Mutations in a minibinder against a DUF2513 domain-containing protein

An isoleucine in a loop of the target, a DUF2513 domain-containing protein from Alphaproteobacteria, offered a binder both a greasy side chain and a backbone open to hydrogen bonding. An 86-residue minibinder met this loop and the adjacent strands mainly through its first and fourth helices. All structures, and every verdict on whether binding rose, fell or held, came from computation rather than measurement.

Target: MTDSASVRVAETGDVYTISLDTLRGIKVRRDMEMVRKVMLAIEAKTDLTPREIKIDGEDDLVVGHHIELLFAAGMIDGLESRVIGRPYAFILVRDLTWEGHDFVASLKNDTVWNQLKTKLSAAELASLPLSVIKSVATAAVEHWAKTRLGL

Starting binder: SRREFRRMLRRALRQYDRFVRNIGSEDGPRYAKEFVDFVEELLERFPDYEEARRIRRAYRRYREDDSLEDFVALGNIAWRVLERSQ

Folding the sequences together gives this model.
């Protein structure tokens, strides 16, 4: 749950609402469970209108930060916009990119997802480049498929 | 004046912010129209102001295709102009 505060602009008297997390500088750490959840939500999107993605029960700033990370990693197609309280990195999401679709397909494989969570520490999952995690996930899917086919 | 330019620009950008946070809502089109109207007023008031030139170019581009992409580009340019004017 994100708290908000009102900020009065002295020059105009206008009042703006901004996130207390932004004002306090609270760091949002990458969470691969959230990455997976965000990518699934975007995959489930039924239209191509760029817009903010919200996930019921999740903090909007946490979701937005993960979207920003995925956008920067080339996984999301969208429009970067500035907004009050977040002068950068507000993403209006259209769809996953080709690479994003490949990545989410890997994360939907329960065997692969469980292997990632078992074989990598929480610190590694939070800090390794997403491109590296994607490469490992892709290799794991290939191994899983070969094993199932007897190759 | 520079102060008046900044005040008018902030007014426009408040409506831009409301629009991008409410795409798809019943109020979204109204916020978008208000932003464009306020930008038009700003450009009329400051026809030769150097910082308005970037906004004018983005505005004309939006007018040519009426696309969300160029609308967002206009909003982002307007934000950058405001940030540099402070």
């Amino acid at each position: 749950m994100t708290d908000s505060a009102s900020v009065r602009v002295a020059e105009t008297g206008d009042v703006y609402t901004i996130s207390l997390d932004t004002l306090r500088g609270i760091k949002v750490r990458r969470d691969m469970e959230m990455v997976r959840k965000v990518m699934l939500a975007i995959e489930a999107k039924t239209d191509l209108t760029p817009r903010e993605i919200k996930i019921d029960g999740e903090d909007d700033l946490v979701v937005g930060h993960h979207i920003e990370l995925l956008f920067a990693a080339g996984m999301i197609d969208g429009l970067e916009s500035r907004v009050i309280g977040r002068p950068y990195a507000f993403i209006l999401v259209r769809d996953l990119t080709w690479e994003g679709h490949d990545f989410v397909a890997s994360l939907k494989n329960d065997t692969v997802w469980n292997q990632l969570k078992t074989k990598l520490s929480a610190a590694e999952l939070a800090s390794l480049p997403l491109s590296v995690i994607k490469s490992v996930a892709t290799a794991a899917v290939e191994h899983w498929a070969k094993t199932r086919l007897g190759l | 004046s520079r102060r008046e330019f900044r005040r008018m620009l902030r007014r426009a950008l408040r409506q831009y912010d409301r629009f991008v946070r409410n795409i798809g809502s019943e109020d979204g089109p109204r916020y978008a129209k208000e932003f464009v109207d306020f930008v038009e007023e700003l450009l009329e008031r400051f026809p030769d102001y150097e910082e308005a030139r970037r906004i004018r170019r983005a505005y004309r581009r939006y007018r040519e295709d009426d696309s969300l992409e160029d609308f967002v580009a206009l909003g982002n340019i307007a934000w950058r102009v405001l940030e540099r004017s402070q």

Each design was made from, and compared with, the best so far, called the reference.

Mutating arginine 6 to leucine and glutamate 83 to methionine was predicted to leave binding about the same. Salt bridges to target Glu11 and Arg82 disappeared, and the methionine only grazed target Ile84, suggesting that neither bridge was essential. The starting binder remained the reference.

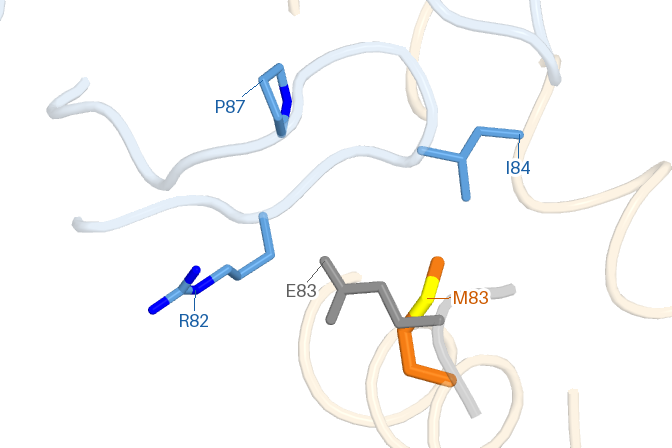
Glutamate 83 to methionine near target Arg82 and Ile84, with the old side chain gray, the new orange and target residues blue. Here and below, any dashes link polar atoms that lie close in one sampled model; only those that persist from model to model count as bonds in the text.

Changing arginine 80 to lysine and glutamate 83 to arginine made no appreciable predicted difference and was not kept. Target Arg82 lost both a nearby positive charge and a salt-bridge partner as the binder shifted, so the two effects may have cancelled.

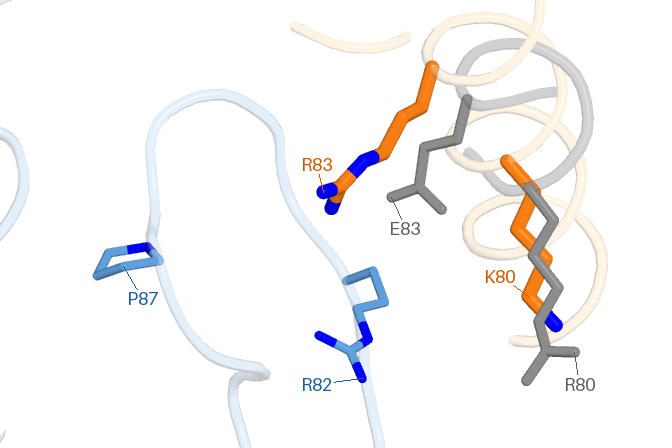
Arginine 80 to lysine and glutamate 83 to arginine, near target Arg82 and Pro87.

Leucine 68 to tyrosine with tryptophan 79 to glutamine was expected to hurt greatly. The leucine had rested against target Pro50 and Leu79, and the tryptophan against target Arg82 and Ile84. No reliable complex emerged, perhaps because packing was disturbed at both ends of helix 4.

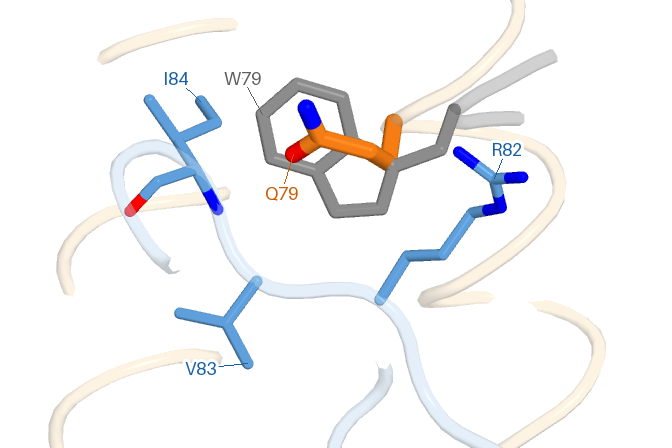
Tryptophan 79 to glutamine, beside target Arg82, Val83 and Ile84.

Arginine 10 to tyrosine with glutamate 83 to glutamine was predicted to strengthen binding. Salt bridges to target Glu11 and Arg82 were lost, and the binder shifted, bringing its Tyr10 and Arg14 against target Ile84 while its Asp17 let go of that residue. Covering the isoleucine with a ring may explain the gain, though neither mutation was tested alone. This design became the reference.

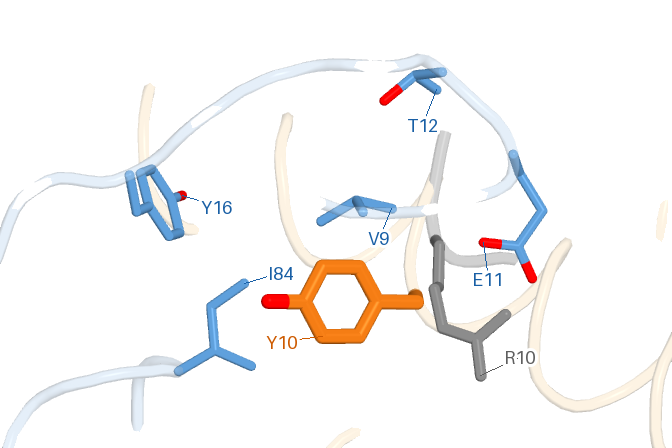
Arginine 10 to tyrosine, near target Glu11 and Ile84.

Mutating aspartate 17 to methionine and arginine 18 to isoleucine sharply weakened predicted binding. The binder could no longer be placed with confidence. The aspartate had touched target Val83 whereas the arginine had no stable partner, making position 17 the likelier cause.

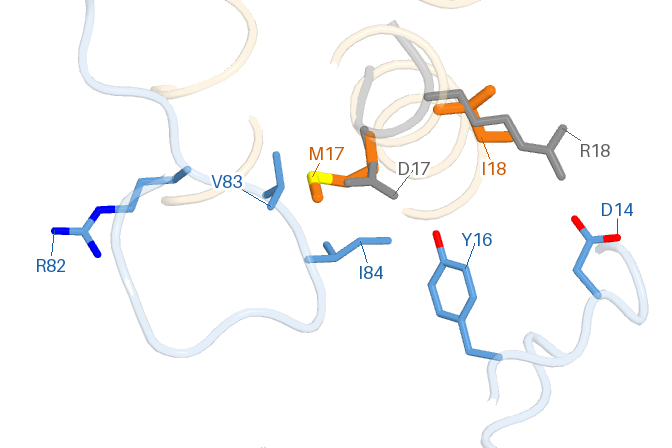
Aspartate 17 to methionine and arginine 18 to isoleucine, overlaid on the reference pose near target Val83 and Ile84.

A large loss was predicted for leucine 13 to lysine with arginine 14 to alanine. Both original residues had touched target Ile84, the leucine only lightly. Adding charge and removing cover beside that nonpolar side chain could be costly, but no dependable model was available to show it.

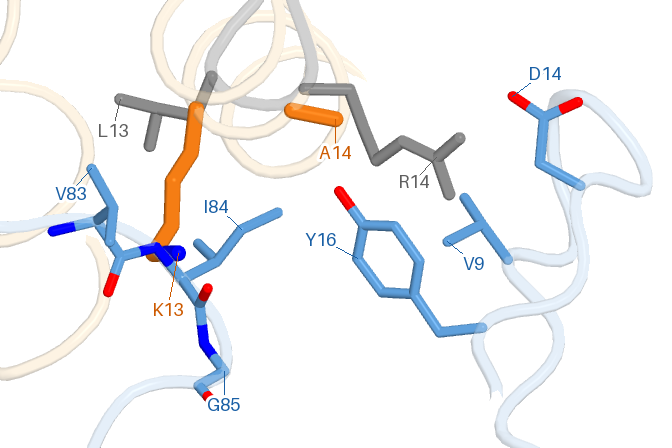
Leucine 13 to lysine and arginine 14 to alanine, overlaid on the reference pose near target Ile84.

Glutamate 69 to lysine with asparagine 76 to aspartate was expected to hurt severely, leaving the binder's position uncertain. The glutamate had formed a salt bridge with target Arg94, and the asparagine had hydrogen-bonded to the backbone of target Glu80 and Arg82. Lysine reverses the charge, and aspartate lacks the amide's hydrogen-bond donor, so either could have contributed.

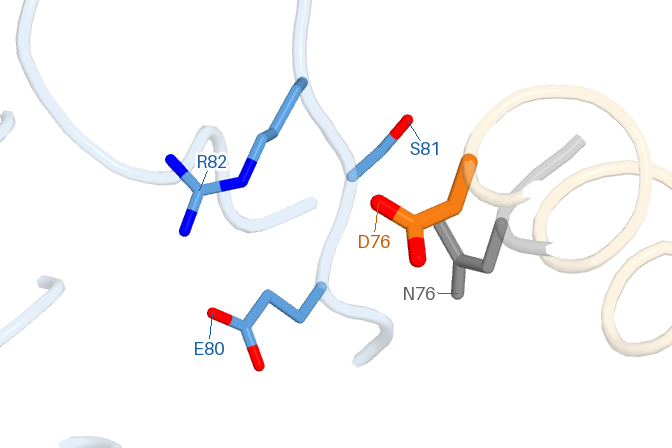
Asparagine 76 to aspartate, beside target Glu80, Ser81 and Arg82.

With aspartate 17 changed to phenylalanine and valine 20 to methionine, binding was predicted to weaken greatly. The original residues had lain against target Val83 and against target Phe90 and Leu92, respectively. Two larger side chains may have crowded this patch, although the model was too uncertain to tell.

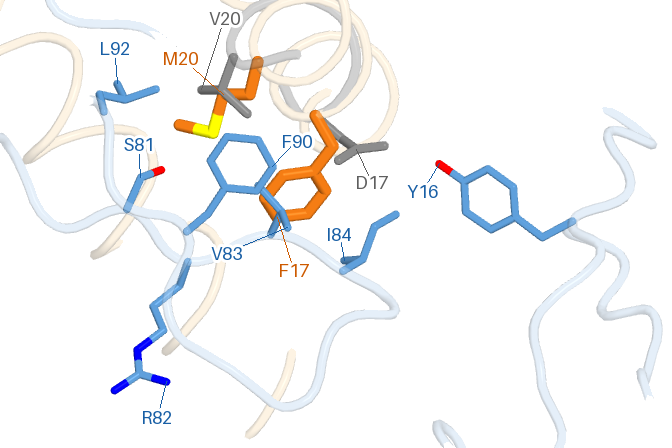
Aspartate 17 to phenylalanine and valine 20 to methionine, overlaid on the reference pose near target Val83, Phe90 and Leu92.

Arginine 7 to glutamate with glutamate 69 to lysine left predicted binding roughly unchanged, and the reference stood. Position 7 had no lasting contact in either form, while the lysine gave up the bridge to target Arg94 and only brushed target Leu79. That bridge thus seemed dispensable, pointing to the aspartate at position 76 as the source of the earlier loss.

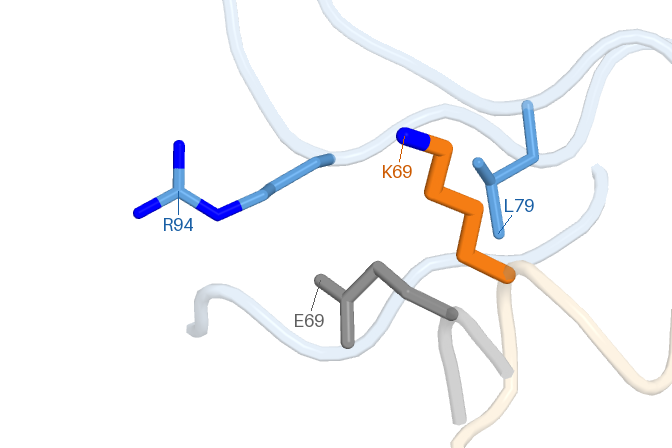
Glutamate 69 to lysine, beside target Leu79 and Arg94.

Valine 20 to methionine with arginine 21 to histidine was expected to help. The methionine retained target Phe90 and Leu92 and also reached Val83. The histidine replaced a positive charge near target Arg86, hydrogen-bonded to target Glu52 and leaned on Phe90. Binder Asp17 regained its hydrogen bond to the target's Ile84 backbone, and binder Asn76 gained one to target Ser81. Fuller packing and less repulsion plausibly combined, and both mutations were carried forward. Methionine's acceptance here also implicated the phenylalanine at position 17 in the earlier pairing.

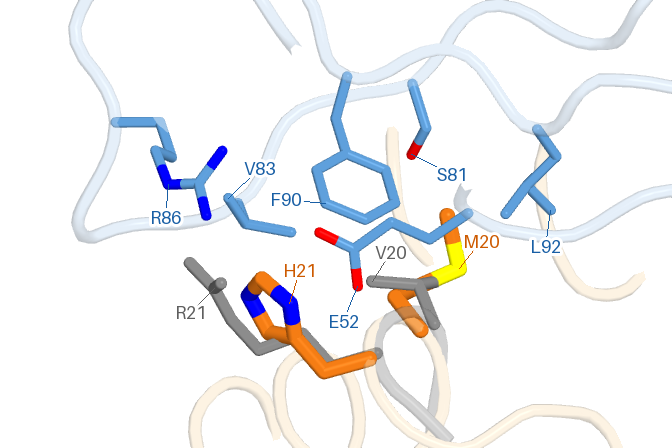
Valine 20 to methionine and arginine 21 to histidine, among target Glu52, Val83, Arg86, Phe90 and Leu92.

Changing phenylalanine 38 to leucine and tryptophan 79 to tyrosine strengthened predicted binding and gave a new reference. Position 38, in helix 2, had no persistent target contact, and the tyrosine lay against target Arg82 and Ile84 as the tryptophan had. Binder Asn76 lost its bond to the target's Arg82 backbone. These contacts did not explain the gain.

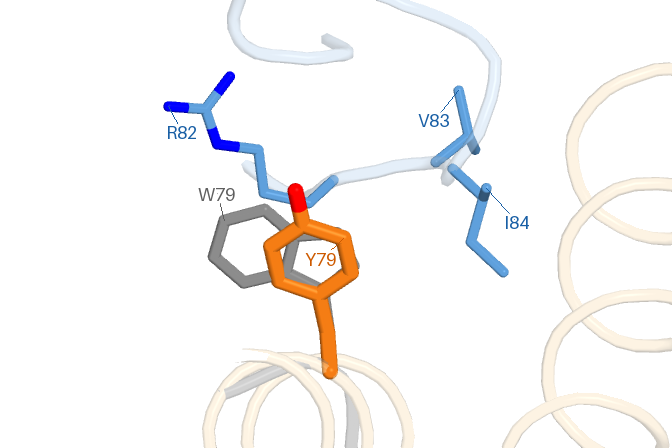
Tryptophan 79 to tyrosine, overlaid on the new pose beside target Arg82 and Ile84.

Histidine 21 to phenylalanine with asparagine 76 to arginine was predicted to weaken binding drastically, and no credible complex formed. Phenylalanine could not reproduce the hydrogen bond to target Glu52, and arginine was probably too long for the asparagine's place against target Glu80 and Ser81. Their effects could not be separated.

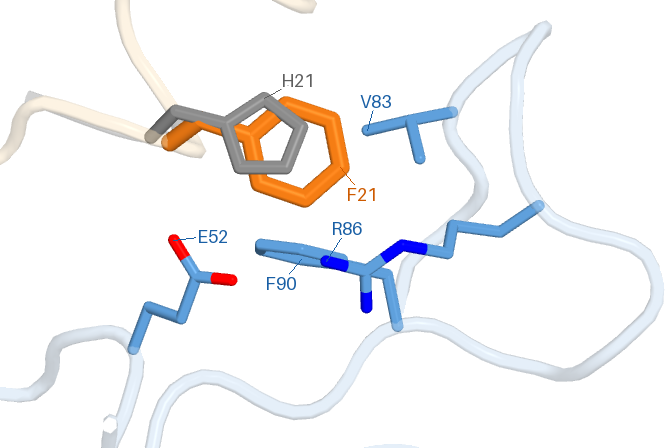
Histidine 21 to phenylalanine, overlaid on the reference pose near target Glu52 and Phe90.

Mutating aspartate 17 to tyrosine and asparagine 76 to proline was expected to hurt badly. Both original side chains had hydrogen-bonded to the target's backbone, at Ile84 and Glu80 respectively. Their removal, along with proline's tendency to break helices, may explain why the binder found no convincing position.

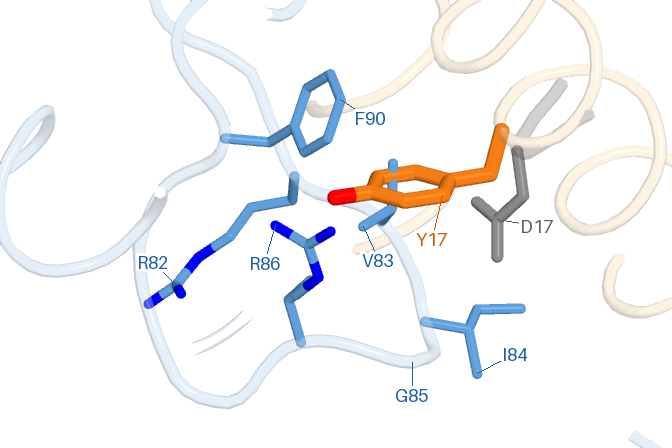
Aspartate 17 to tyrosine, overlaid on the reference pose near target Val83 and Ile84.

For valine 72 to alanine with leucine 82 to alanine, the prediction was much weaker binding. The valine had only skimmed target Leu79, Glu80, Ser81 and Leu92, and the leucine target Ile84. Such light contacts hardly accounted for the loss of a reliable complex, though these residues may also have supported helix 4.

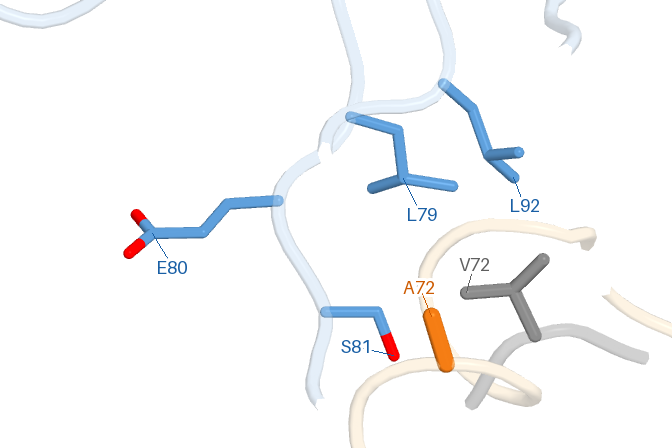
Valine 72 to alanine, near target Leu79, Glu80, Ser81 and Leu92.

Tyrosine 16 to phenylalanine with aspartate 17 to serine was predicted to weaken binding greatly. Hydrogen bonds to target Ser81 and the Ile84 backbone gave way to glancing contacts. The binder shifted, its His21 parting from target Glu52 and its Ile23 from target Arg51. The two polar groups may together have held helix 1 in register.

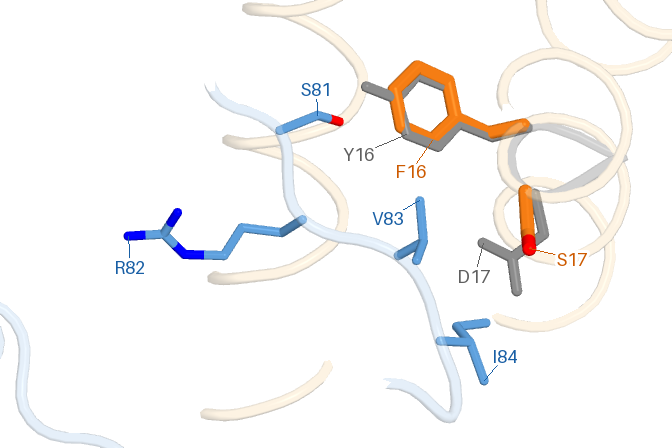
Tyrosine 16 to phenylalanine and aspartate 17 to serine, overlaid on the new pose near target Ser81 and Ile84.

Predicted binding fell steeply on changing aspartate 17 to leucine and tyrosine 79 to methionine. Leucine resembles aspartate in shape, but its side chain cannot hydrogen-bond to the target's Ile84 backbone, and methionine offers no flat ring to target Arg82. Either might explain why no trustworthy arrangement appeared.

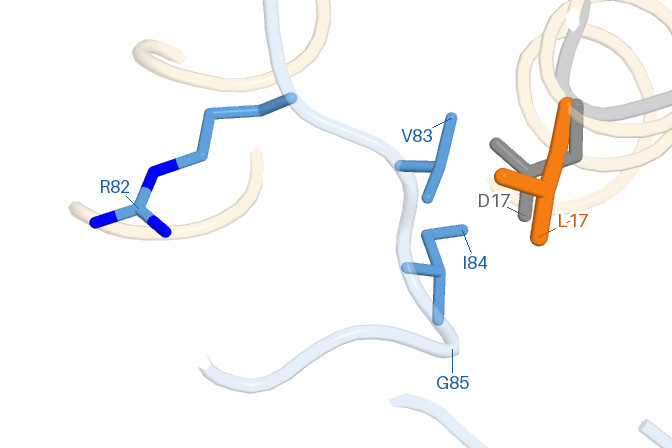
Aspartate 17 to leucine, overlaid on the reference pose near target Val83 and Ile84.

Aspartate 17 to valine with leucine 82 to methionine was expected to hurt greatly, and the binder's placement was unresolved. The leucine had been at the fringe of target Ile84, so the valine seemed the likelier cause, as it removed the bond to that residue's backbone and suits helices poorly.

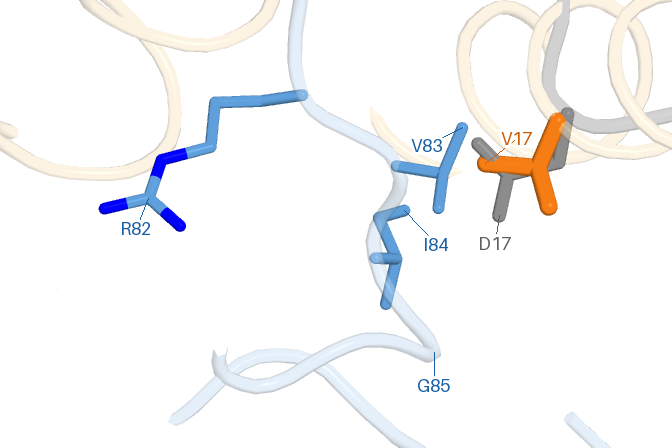
Aspartate 17 to valine, overlaid on the reference pose near target Val83 and Ile84.

Arginine 14 to alanine with leucine 82 to alanine was predicted to weaken binding. Both light contacts with target Ile84 vanished, and the binder moved so that its Ala14 met the target's Tyr16. The loss was smaller than when these mutations accompanied changes at positions 13 and 72, hinting that those changes had done harm of their own.

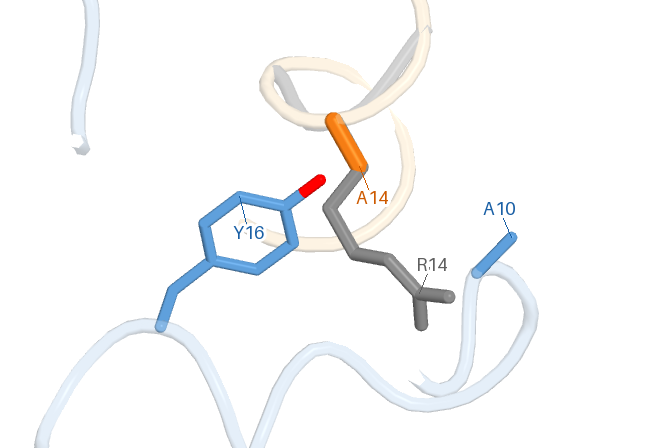
Arginine 14 to alanine, overlaid on the new pose near target Ala10 and Tyr16.

The best design overall carried Tyr10, Met20, His21, Leu38, Tyr79 and Gln83. Its interface was modelled with confidence, and it was predicted to bind far better than the starting binder.

Final binder: SRREFRRMLYRALRQYDRFMHNIGSEDGPRYAKEFVDLVEELLERFPDYEEARRIRRAYRRYREDDSLEDFVALGNIAYRVLQRSQ

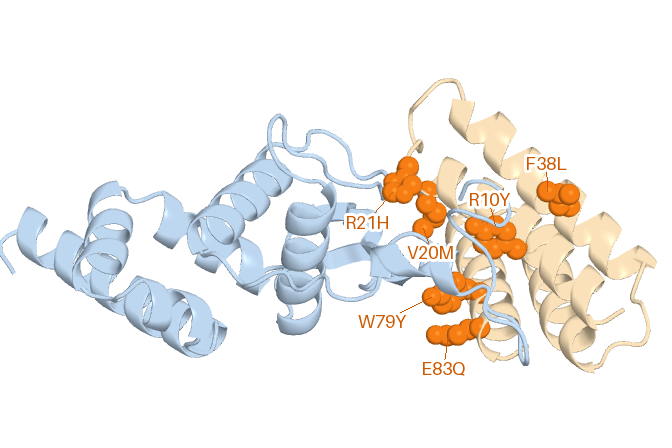
The final complex, with the target pale blue, the binder pale orange and side chains that differ from the start as orange spheres.

The predictions favored a binder that covered the target's nonpolar side chains while hydrogen-bonding along the stretch from its Glu80 to Ile84. Aromatic residues at binder positions 10 and 79 flanked target Ile84, a flexible methionine at 20 spanned target Val83, Phe90 and Leu92, and histidine at 21 supplied both a ring for target Phe90 and a polar partner for target Glu52. Binder Ile23 and Leu68 extended the nonpolar packing.

The favored polar anchors were binder Tyr16, Asp17 and Asn76. Every design that replaced one was predicted to bind far more weakly, although each carried a second mutation. The predictions also argued against trimming binder Val72 and Leu82 together, or pairing lysine at 13 with alanine at 14, whereas salt bridges to target Glu11, Arg82 and Arg94 appeared expendable.